The target is an HPF/RaiA family ribosome-associated protein from a Candidatus Woesearchaeota archaeon, possibly one domain of it. The binder is a nanobody, numbered here sequentially along its chain rather than by an antibody scheme. Every structure and every outcome below is computed; nothing has been measured in a laboratory.

Target sequence: MDTIQYVGTDKLSADELTVAKAVCSSYYGKLEREVKKITQLIVHIKPQSKGGNRKRYQVIARLHTPRKIFESDVLEWDLSKAVHTALEDIKKEIQHRCHTDGNKC

Starting nanobody: EVQLQASGGGLVQAGGSLRLSCAASRSISGALALGWYRQAPGKQRELVASIYLNGETDYPDSVKGRFAISRDNAENTVYLQMNSLKPEDTAVYYCNTLYSPDRTFWGQGTQVTVSS

Backbone model:
């Protein structure tokens, strides 16, 4: 049940954390369809303060499967976009590396 | 546009229990997150429970182990079971739905008062 682990979230507001978890939980099913089994998804969210009250987000996602680990690293000004893009990049990498010959990792 | 109606609040003795309900006017099955928040006089609104599309739940330490959120997609209703209530739980409780990061809807509040 706790297959998504969030790291670095102590620097996020409660609202930011809720949005990040909502995006990850909704995207998780799309990742499940791409592999035989997910053993863990780790999402590390690193907010970066910029001048003028602006905040940018680095999101590093790591998907563990029994056979392979997939990783993405995304930098965006919008937290929900950063999280979504990080997971989308993982999905694309799975499709590129694992769906040859019709087999899943 | 989603209308949410929270109910089940009231006056209860410390140590008691209440169950809050939040009925939605539209399907909640696609909501990315459903939540309960509370606001006491002079304080900022705070999250007390959330449930995500995949069924995972989240609680702050102040209520963990005492409160439980659940959803009934067939009835378009979200619940908050509150046990072992304390006077500091006194607040107006609001439910909310998050369909996307930019599409959130809030219900009217229901007052919970816990007497010592």
């Amino acid at each position: 049940m706790d297959t998504i682990q969030y790291v670095g979230t102590d620097k996020l507001s409660a609202d930011e954390l809720t949005v990040a978890k909502a995006v990850c939980s909704s995207y998780y099913g799309k990742l499940e369809r791409e592999v035989k089994k997910i053993t863990q998804l780790i999402v590390h969210i690193k907010p970066q303060s910029k001048g003028g009250n602006r905040k940018r987000y680095q999101v590093i996602a790591r998907l563990h499967t029994p056979r392979k680990i997939f990783e993405s690293d995304v930098l965006e000004w919008d937290l929900s976009k950063a999280v979504h893009t990080a997971l989308e990049d993982i999905k694309k990498e799975i499709q590129h590396r694992c769906h040859t010959d019709g087999n899943k990792c | 546009e989603v209308q949410l109606q929270a109910s089940g609040g009231g006056l209860v003795q410390a140590g008691g229990s209440l169950r809050l309900s939040c009925a939605a006017s539209r399907s909640i099955s696609g909501a990315l997150a459903l939540g309960w928040y509370r606001q006491a006089p002079g304080k900022q609104r705070e999250l007390v429970a959330s449930i995500y599309l995949n069924g995972e739940t989240d609680y702050p330490d102040s209520v963990k182990g005492r409160f439980a959120i659940s959803r009934d997609n067939a009835e378009n209703t979200v619940y908050l079971q509150m046990n072992s209530l304390k006077p500091e739980d006194t607040a107006v409780y609001y439910c909310n739905t998050l369909y996307s990061p930019d599409r959130t809807f809030w219900g009217q509040g229901t007052q919970v008062t816990v007497s010592s």

In its modelled pose, the nanobody leans mainly on one face of a target helix. L32, in CDR1, rests against the target's A22. CDR2 supplies most of the rest: Y52 lies over T18, K21 and A22, L53 meets S26, N54 meets S25, and D58 forms a salt bridge with K21. E56 sits near D2 of the target, an unfavorable pairing of two negative charges. From CDR3, P101 touches S80 on a second helix. The surface is therefore mixed, with small and greasy patches beside serines and one prominent positive charge.

Each trial changes the parent sequence, meaning the best design so far, and is compared with it.

### Trial 1: L98N

L98, in CDR3, makes only slight contact with the target's A22. The swap replaces its greasy side chain with a polar amide. Predicted affinity falls sharply, and the parent sequence stays as it was. The model finds no reliable placement for N98. A likely reason is that an amide gains little beside alanine's methyl group.

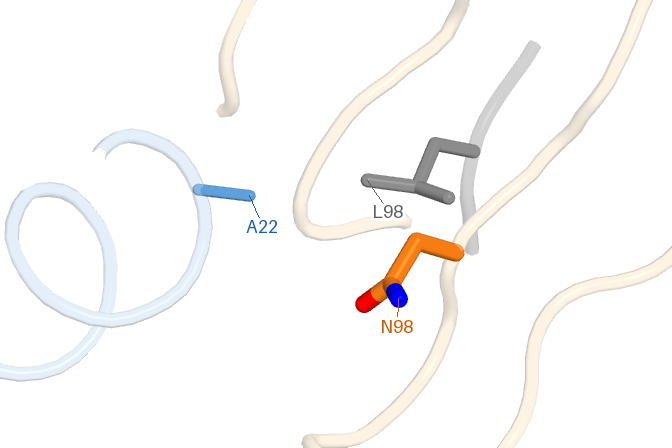
The L98N swap near the target's A22, with the old side chain in gray, the new one in orange and the target in blue. In every panel, a dashed line is a polar contact in that particular model; only those that persist from model to model count as bonds in the text.

### Trial 2: L32M

L32 in CDR1 rests on the target's A22. Methionine is also hydrophobic, but longer and more flexible. The variant is predicted to bind better, so M32 enters the parent sequence. M32 keeps A22 and adds S26, perhaps because its longer chain covers more of the helix.

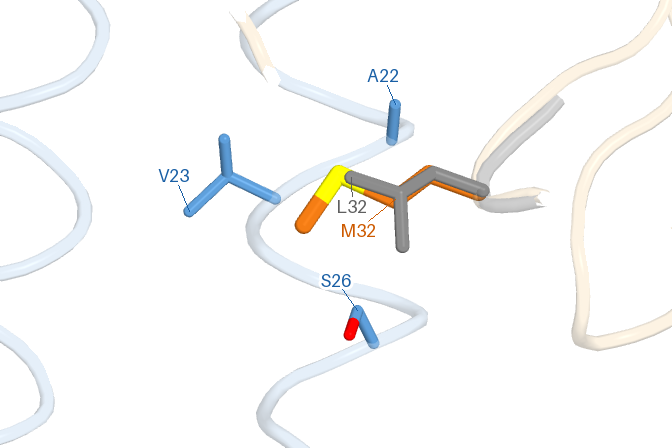
The L32M swap beside A22, V23 and S26 of the target.

### Trial 3: M32L/N54F

This pair returns position 32 to leucine and puts a large aromatic ring at position 54 in CDR2. In the parent sequence, M32 covers A22 and S26, while N54 meets S25. The modelled interface deteriorates badly, and neither swap is kept. Neither new side chain settles into a dependable position. Leucine at 32 was already the weaker choice in the previous comparison, but that was a smaller difference; the bulk of F54 may add to the loss, though the pair doesn't separate the two effects.

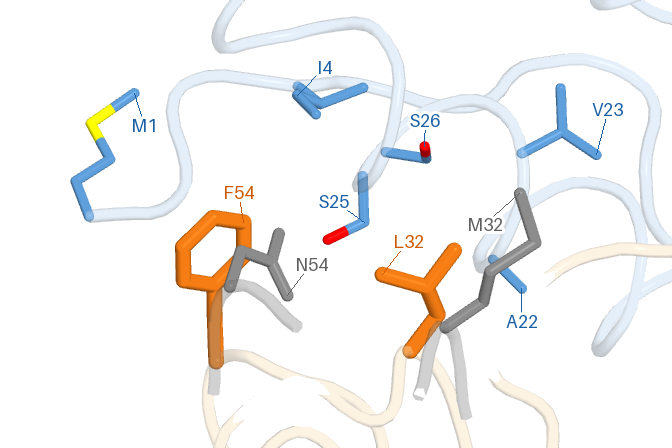
The M32L/N54F pair, with M1, I4, A22, V23, S25 and S26 of the target.

### Trial 4: D58V

D58, in CDR2, lies against the target's K21 and forms a salt bridge with it. Valine is hydrophobic and carries no charge. By the model, the variant is far less likely to bind, and D58 remains. No trustworthy pose emerges for V58. The loss fits the chemistry: valine cannot answer lysine's positive charge.

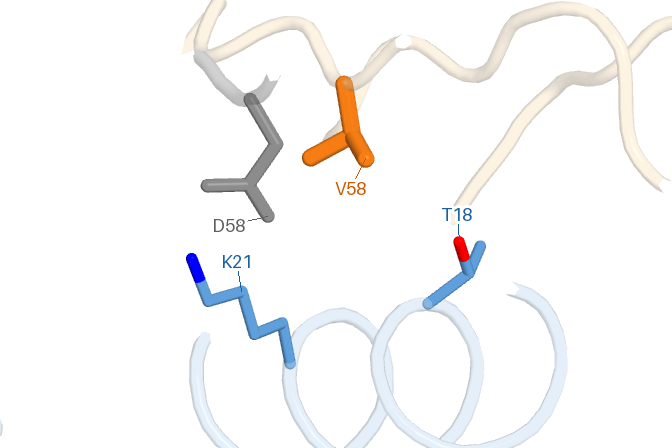
The D58V swap, with T18 and K21 of the target.

### Trial 5: Y52F/L98S

Y52 spans the target's T18, K21 and A22, while L98 only grazes A22. Phenylalanine keeps the aromatic ring at 52 but drops the hydroxyl; serine at 98 is small and polar. The pair underperforms heavily in silico, leaving the parent sequence unchanged. Neither replacement is placed with confidence. The loss of greasy surface at 98 may contribute, but the share owed to each swap is unknown.

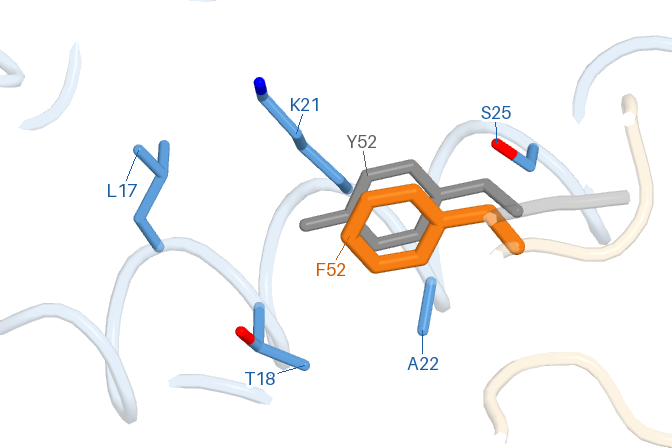
The Y52F swap, with L17, T18, K21, A22 and S25 of the target.

### Trial 6: L53F/D58Y

L53 sits against the target's S26, and D58 holds its salt bridge with K21. Here both become aromatic. Predicted affinity drops steeply, and the pair is set aside. F53 still meets S26, and M32 gains contact with V23, but Y58 has only a faint contact with K21. The missing salt bridge is the likelier cause, since neutral tyrosine cannot replace aspartate's charge, although the swaps were not tested apart.

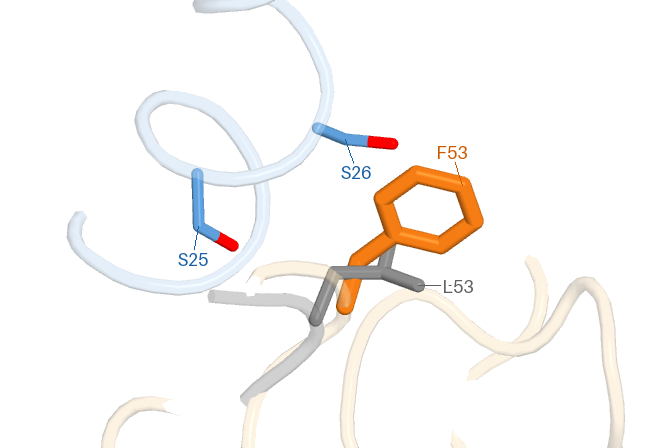
The L53F swap, with S25 and S26 of the target.

### Trial 7: Y52P

Y52 again covers T18, K21 and A22 of the target. Proline is smaller and has neither an aromatic ring nor a hydroxyl. The variant is predicted to bind much worse, so Y52 stays. P52 has no reliable modelled position. Losing the broad ring probably leaves this part of the helix poorly covered.

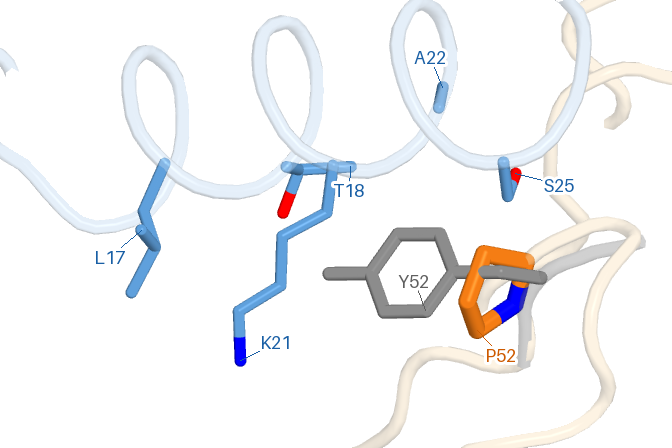
The Y52P swap, laid onto the earlier design's pose, with L17, T18, K21, A22 and S25 of the target.

### Trial 8: L98M

L98 has just a light contact with the target's A22. Methionine keeps the hydrophobic character and adds length and flexibility. The variant strongly outperforms its parent in silico, and M98 is carried forward. M98 now lightly touches T18, V19 and A22, while M32 gains V23. The extra reach may help, though such light contacts don't fully account for so large a gain.

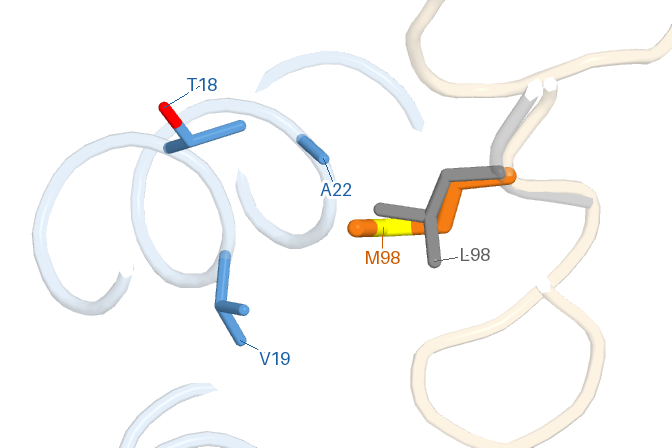
The L98M swap, with T18, V19 and A22 of the target.

### Trial 9: M32K/D58S

M32 now covers the target's A22, V23 and S26, and D58 still pairs with K21. The swaps put a positive charge at 32 and a small neutral side chain at 58. The modelled interface deteriorates severely, and the parent sequence holds. Neither K32 nor S58 finds a dependable pose. Charge offers a plausible reason at both positions: lysine suits a greasy patch poorly, and serine cannot form the salt bridge. Their shares can't be divided.

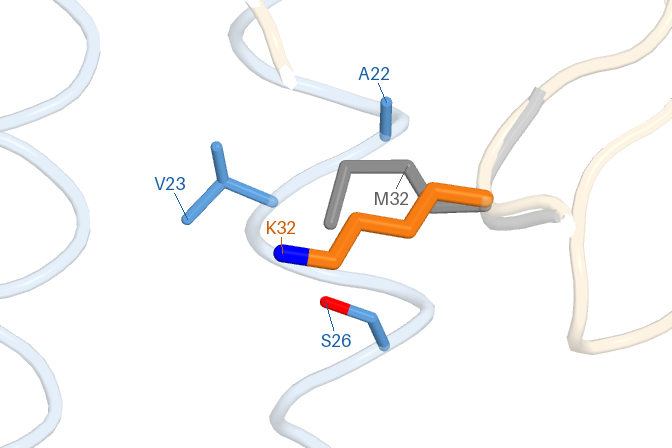
The M32K swap, with A22, V23 and S26 of the target.

### Trial 10: M98V

M98 lightly touches the target's T18, V19 and A22. Valine is still hydrophobic, but shorter. By the model, binding becomes much less likely, and M98 is retained. V98 keeps no steady contact, M32 loses V23, and E56 comes close to the like-charged D2. Valine is probably too short to reach what methionine reaches.

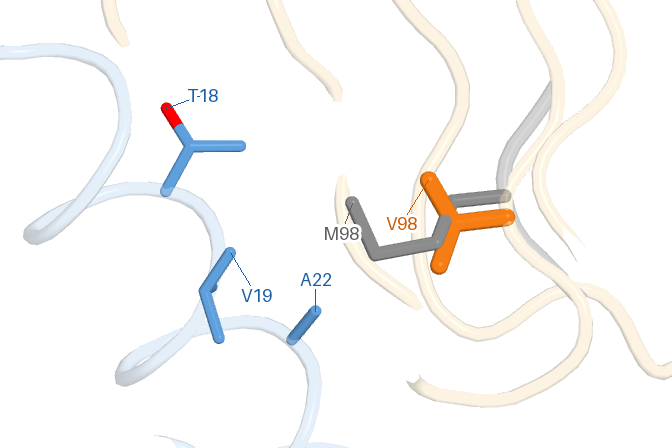
The M98V swap, with T18, V19 and A22 of the target.

### Trial 11: G30N/N54L

G30, in CDR1, has no steady contact with the target. N54 meets S25, and its side chain hydrogen-bonds to the backbone of D2. The swaps place asparagine at 30 and leucine at 54. Predicted affinity rises, and both changes join the parent sequence. N30 still touches nothing steadily, whereas L54 reaches T3, I4, S25 and Y28, with its own backbone bonded to S25. E56 also sits near D2. Greasy contact with I4 and Y28 may outweigh the lost side-chain bond, but this pair alone doesn't prove it.

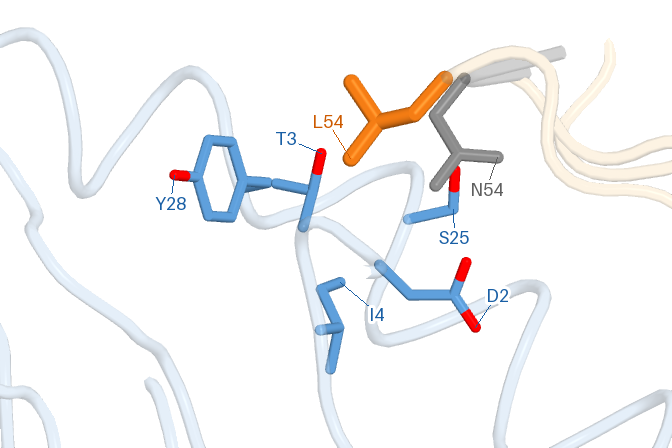
The N54L swap, with D2, T3, I4, S25 and Y28 of the target.

### Trial 12: M32Y

M32 covers the target's A22, V23 and S26. Tyrosine brings a bulky ring with a hydroxyl. The variant is predicted to bind worse, and M32 stays in place. Y32 meets the same three residues, and the strained closeness of E56 to D2 disappears. The listed contacts thus don't explain the decline; the rigid ring may simply fit less well than flexible methionine.

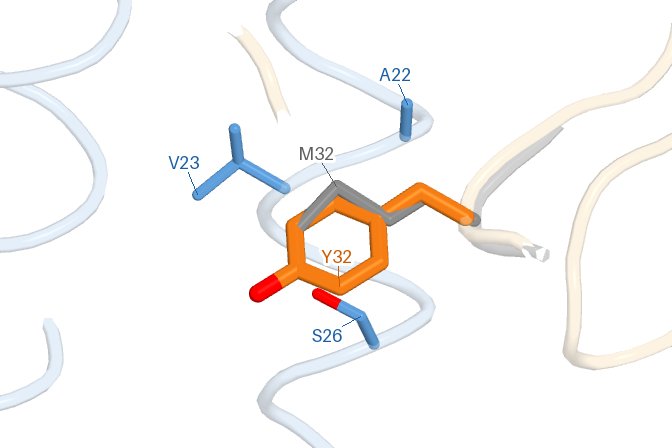
The M32Y swap, with A22, V23 and S26 of the target.

### Trial 13: L54N

L54 touches the target's T3, I4, S25 and Y28, and its backbone bonds to S25. This swap restores asparagine while leaving N30 in place. Predicted affinity falls, so L54 is kept. N54 retains only S25; L53 loses its contact with S25, and E56 is no longer close to D2. With position 54 now isolated, leucine's greasy surface looks like a real contributor to the modelled interface.

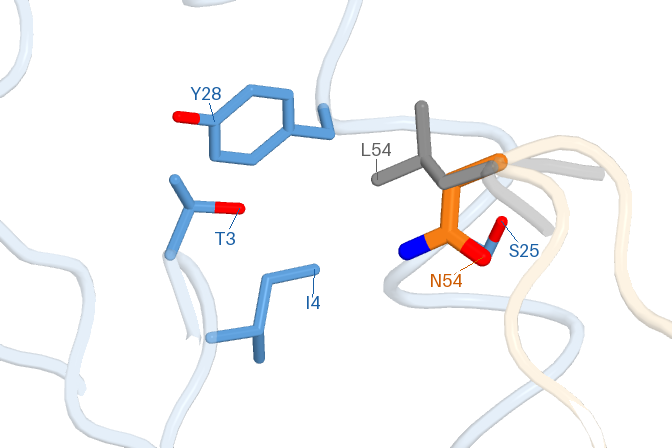
The L54N swap, with T3, I4, S25 and Y28 of the target.

### Trial 14: Y52L/L53H

Y52 covers the target's T18, K21 and A22. Beside it, L53 touches S25 and S26 and bonds to S25 through its backbone. The pair removes the aromatic ring at 52 and places a polar one at 53. It fares far worse in the predictions, and the parent sequence is unchanged. Neither new residue is confidently placed. Leucine covers less surface than tyrosine, which may matter here, but the effect of H53 remains entangled with it.

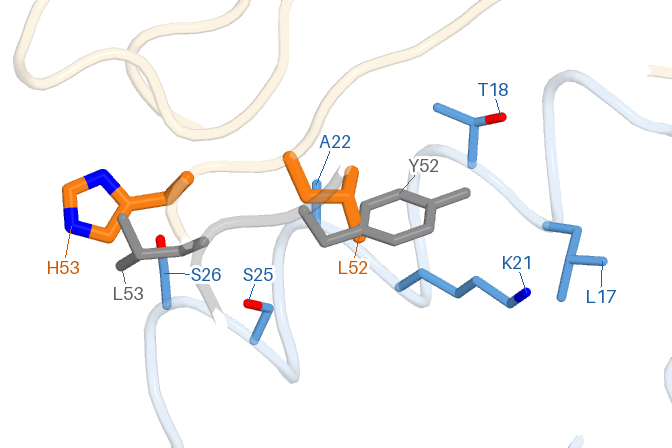
The Y52L/L53H pair, with L17, T18, K21, A22, S25 and S26 of the target.

### Trial 15: A33L/L54I

A33, in CDR1, makes slight contact with the target's A22, while L54 spans T3, I4, S25 and Y28. The swaps enlarge position 33 and exchange leucine for its branched isomer at 54. The pair underperforms in silico and isn't adopted. I54 keeps every contact of L54, and E56 gains a side-chain bond to the backbone of T3. L33 reaches T18, but Y52 loses T18 and L53 loses S25. Added bulk at 33 may disturb its neighbors, though the pair leaves this unproven.

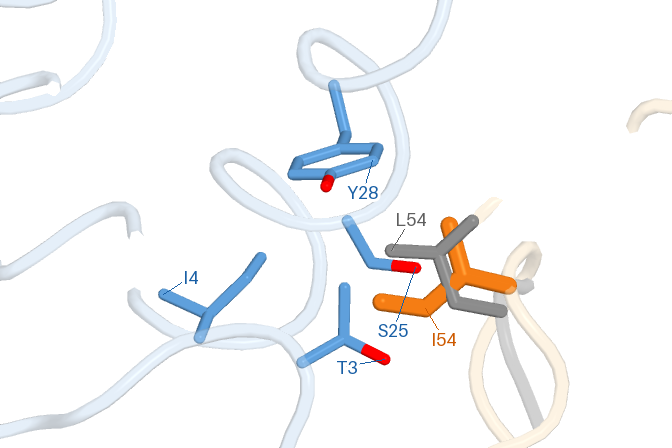
The L54I swap, with T3, I4, S25 and Y28 of the target.

### Trial 16: L53Y

L53 touches the target's S25 and S26, and its backbone bonds to S25. Tyrosine is larger, aromatic and partly polar. The prediction is essentially level with the parent sequence, which keeps L53. Y53 preserves all of these contacts, while L54 loses I4. The shared backbone bond may make the choice of side chain less important.

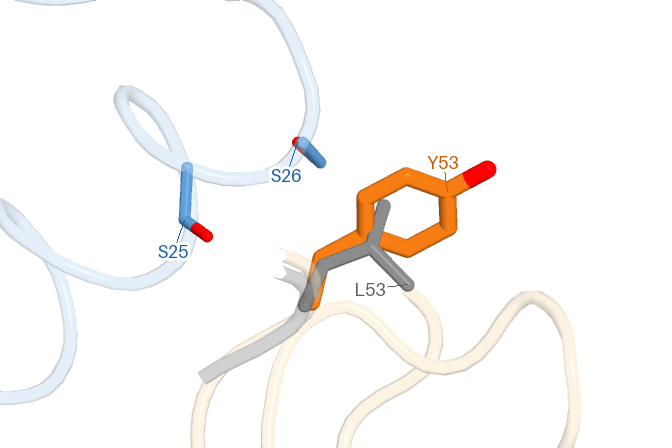
The L53Y swap, with S25 and S26 of the target.

### Trial 17: L53S

The same L53 contacts with S25 and S26 are at stake, but serine is small and polar. Again the model sees no meaningful difference, and L53 remains. S53 keeps the backbone bond and both contacts. E56 gains a hydrogen bond to S25 and moves away from D2. A small polar residue is plausible beside two serines.

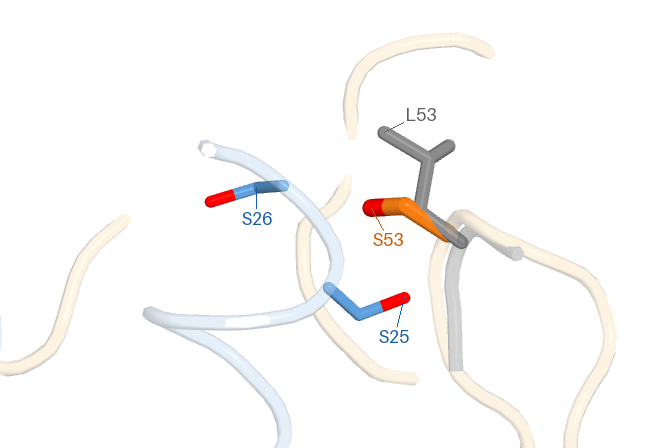
The L53S swap, with S25 and S26 of the target.

### Trial 18: Y52T

Y52 lies across the target's T18, K21 and A22. Threonine keeps a hydroxyl but loses the ring. Predicted affinity plunges, and Y52 is retained. T52 touches K21 and S25 and hydrogen-bonds to S25, yet T18 and A22 are lost, as are L53's contacts with S25 and S26. One new polar bond probably doesn't repay the lost aromatic surface.

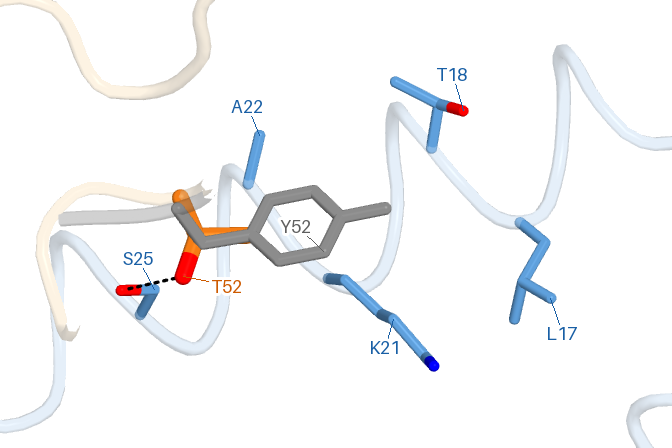
The Y52T swap, with L17, T18, K21, A22 and S25 of the target.

### Trial 19: P101D

P101, in CDR3, rests against the target's V19 and S80. Aspartate replaces its compact nonpolar ring with a negative charge. The variant is predicted to bind far worse, and P101 stays. D101 has no steady contact; neighboring D102 gains a hydrogen bond to S80, and E56 is no longer near D2. A charged side chain is a poor match for V19, which may explain part of the loss.

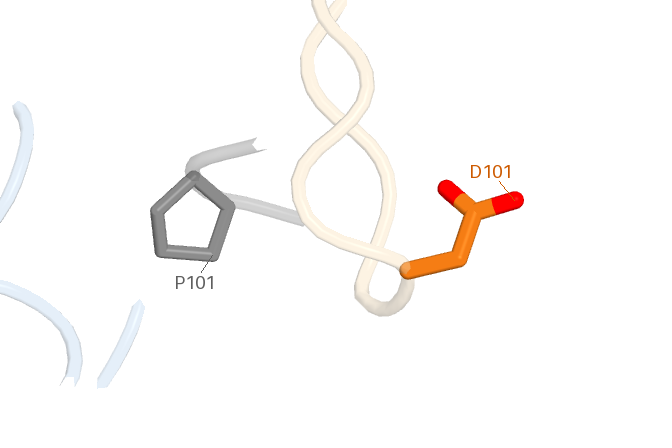
The P101D swap, with the old binder laid onto the new pose and no target residue close enough to be drawn.

### The final design and what the target favors

The best design is the parent sequence that emerged from trial 11. It carries G30N, L32M, N54L and L98M, and is predicted to bind far better than the starting nanobody.

Final nanobody: EVQLQASGGGLVQAGGSLRLSCAASRSISNAMALGWYRQAPGKQRELVASIYLLGETDYPDSVKGRFAISRDNAENTVYLQMNSLKPEDTAVYYCNTMYSPDRTFWGQGTQVTVSS

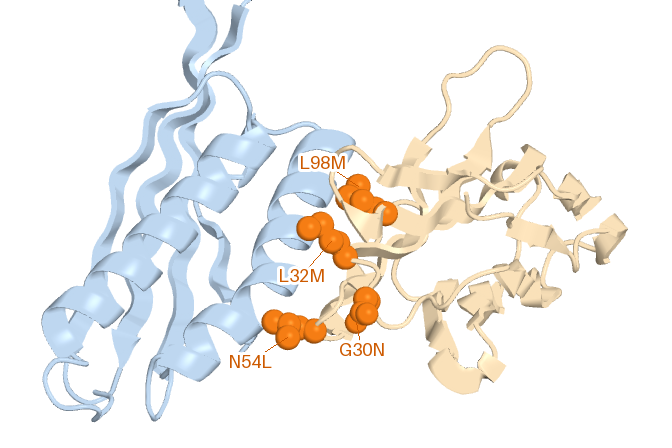
The whole final complex, with the target in pale blue, the binder in pale orange and the side chains that differ from the start as orange spheres.

The predictions favor a binder that covers the helix around T18, K21 and A22 with a broad aromatic side chain while answering K21 with a negative charge. Tyrosine at 52 fills the first role: proline and threonine each cost heavily alone, and phenylalanine and leucine appeared only in losing pairs. Aspartate at 58 fills the second. Valine there was a large loss by itself, while tyrosine and serine failed in company with other swaps.

Around A22, V23 and S26, position 32 favors flexible, hydrophobic methionine over leucine or tyrosine. Lysine is a doubtful choice, tested only alongside the loss of D58. Position 98 also favors methionine; asparagine and valine both lose heavily, so neither polarity nor a short greasy side chain is enough. Serine there is known only from a losing pair.

Position 54 favors leucine, which reaches I4 and Y28, over asparagine. Isoleucine and phenylalanine remain unresolved because each came with another change. Position 53 is more forgiving: leucine, tyrosine and serine score alike in effect, while phenylalanine and histidine were seen only in losing pairs. Proline at 101 suits V19 and S80 better than aspartate does.

Some questions stay open. N30 has no steady contact, and its own effect was never isolated; nor was that of a larger residue at 33. E56 pairs with K21 in the final model but also sits near the like-charged D2, and it was never swapped. On these predictions, the things to avoid are losing the ring at 52, losing the negative charge at 58, and placing polar or charged side chains against the helix's greasy patches.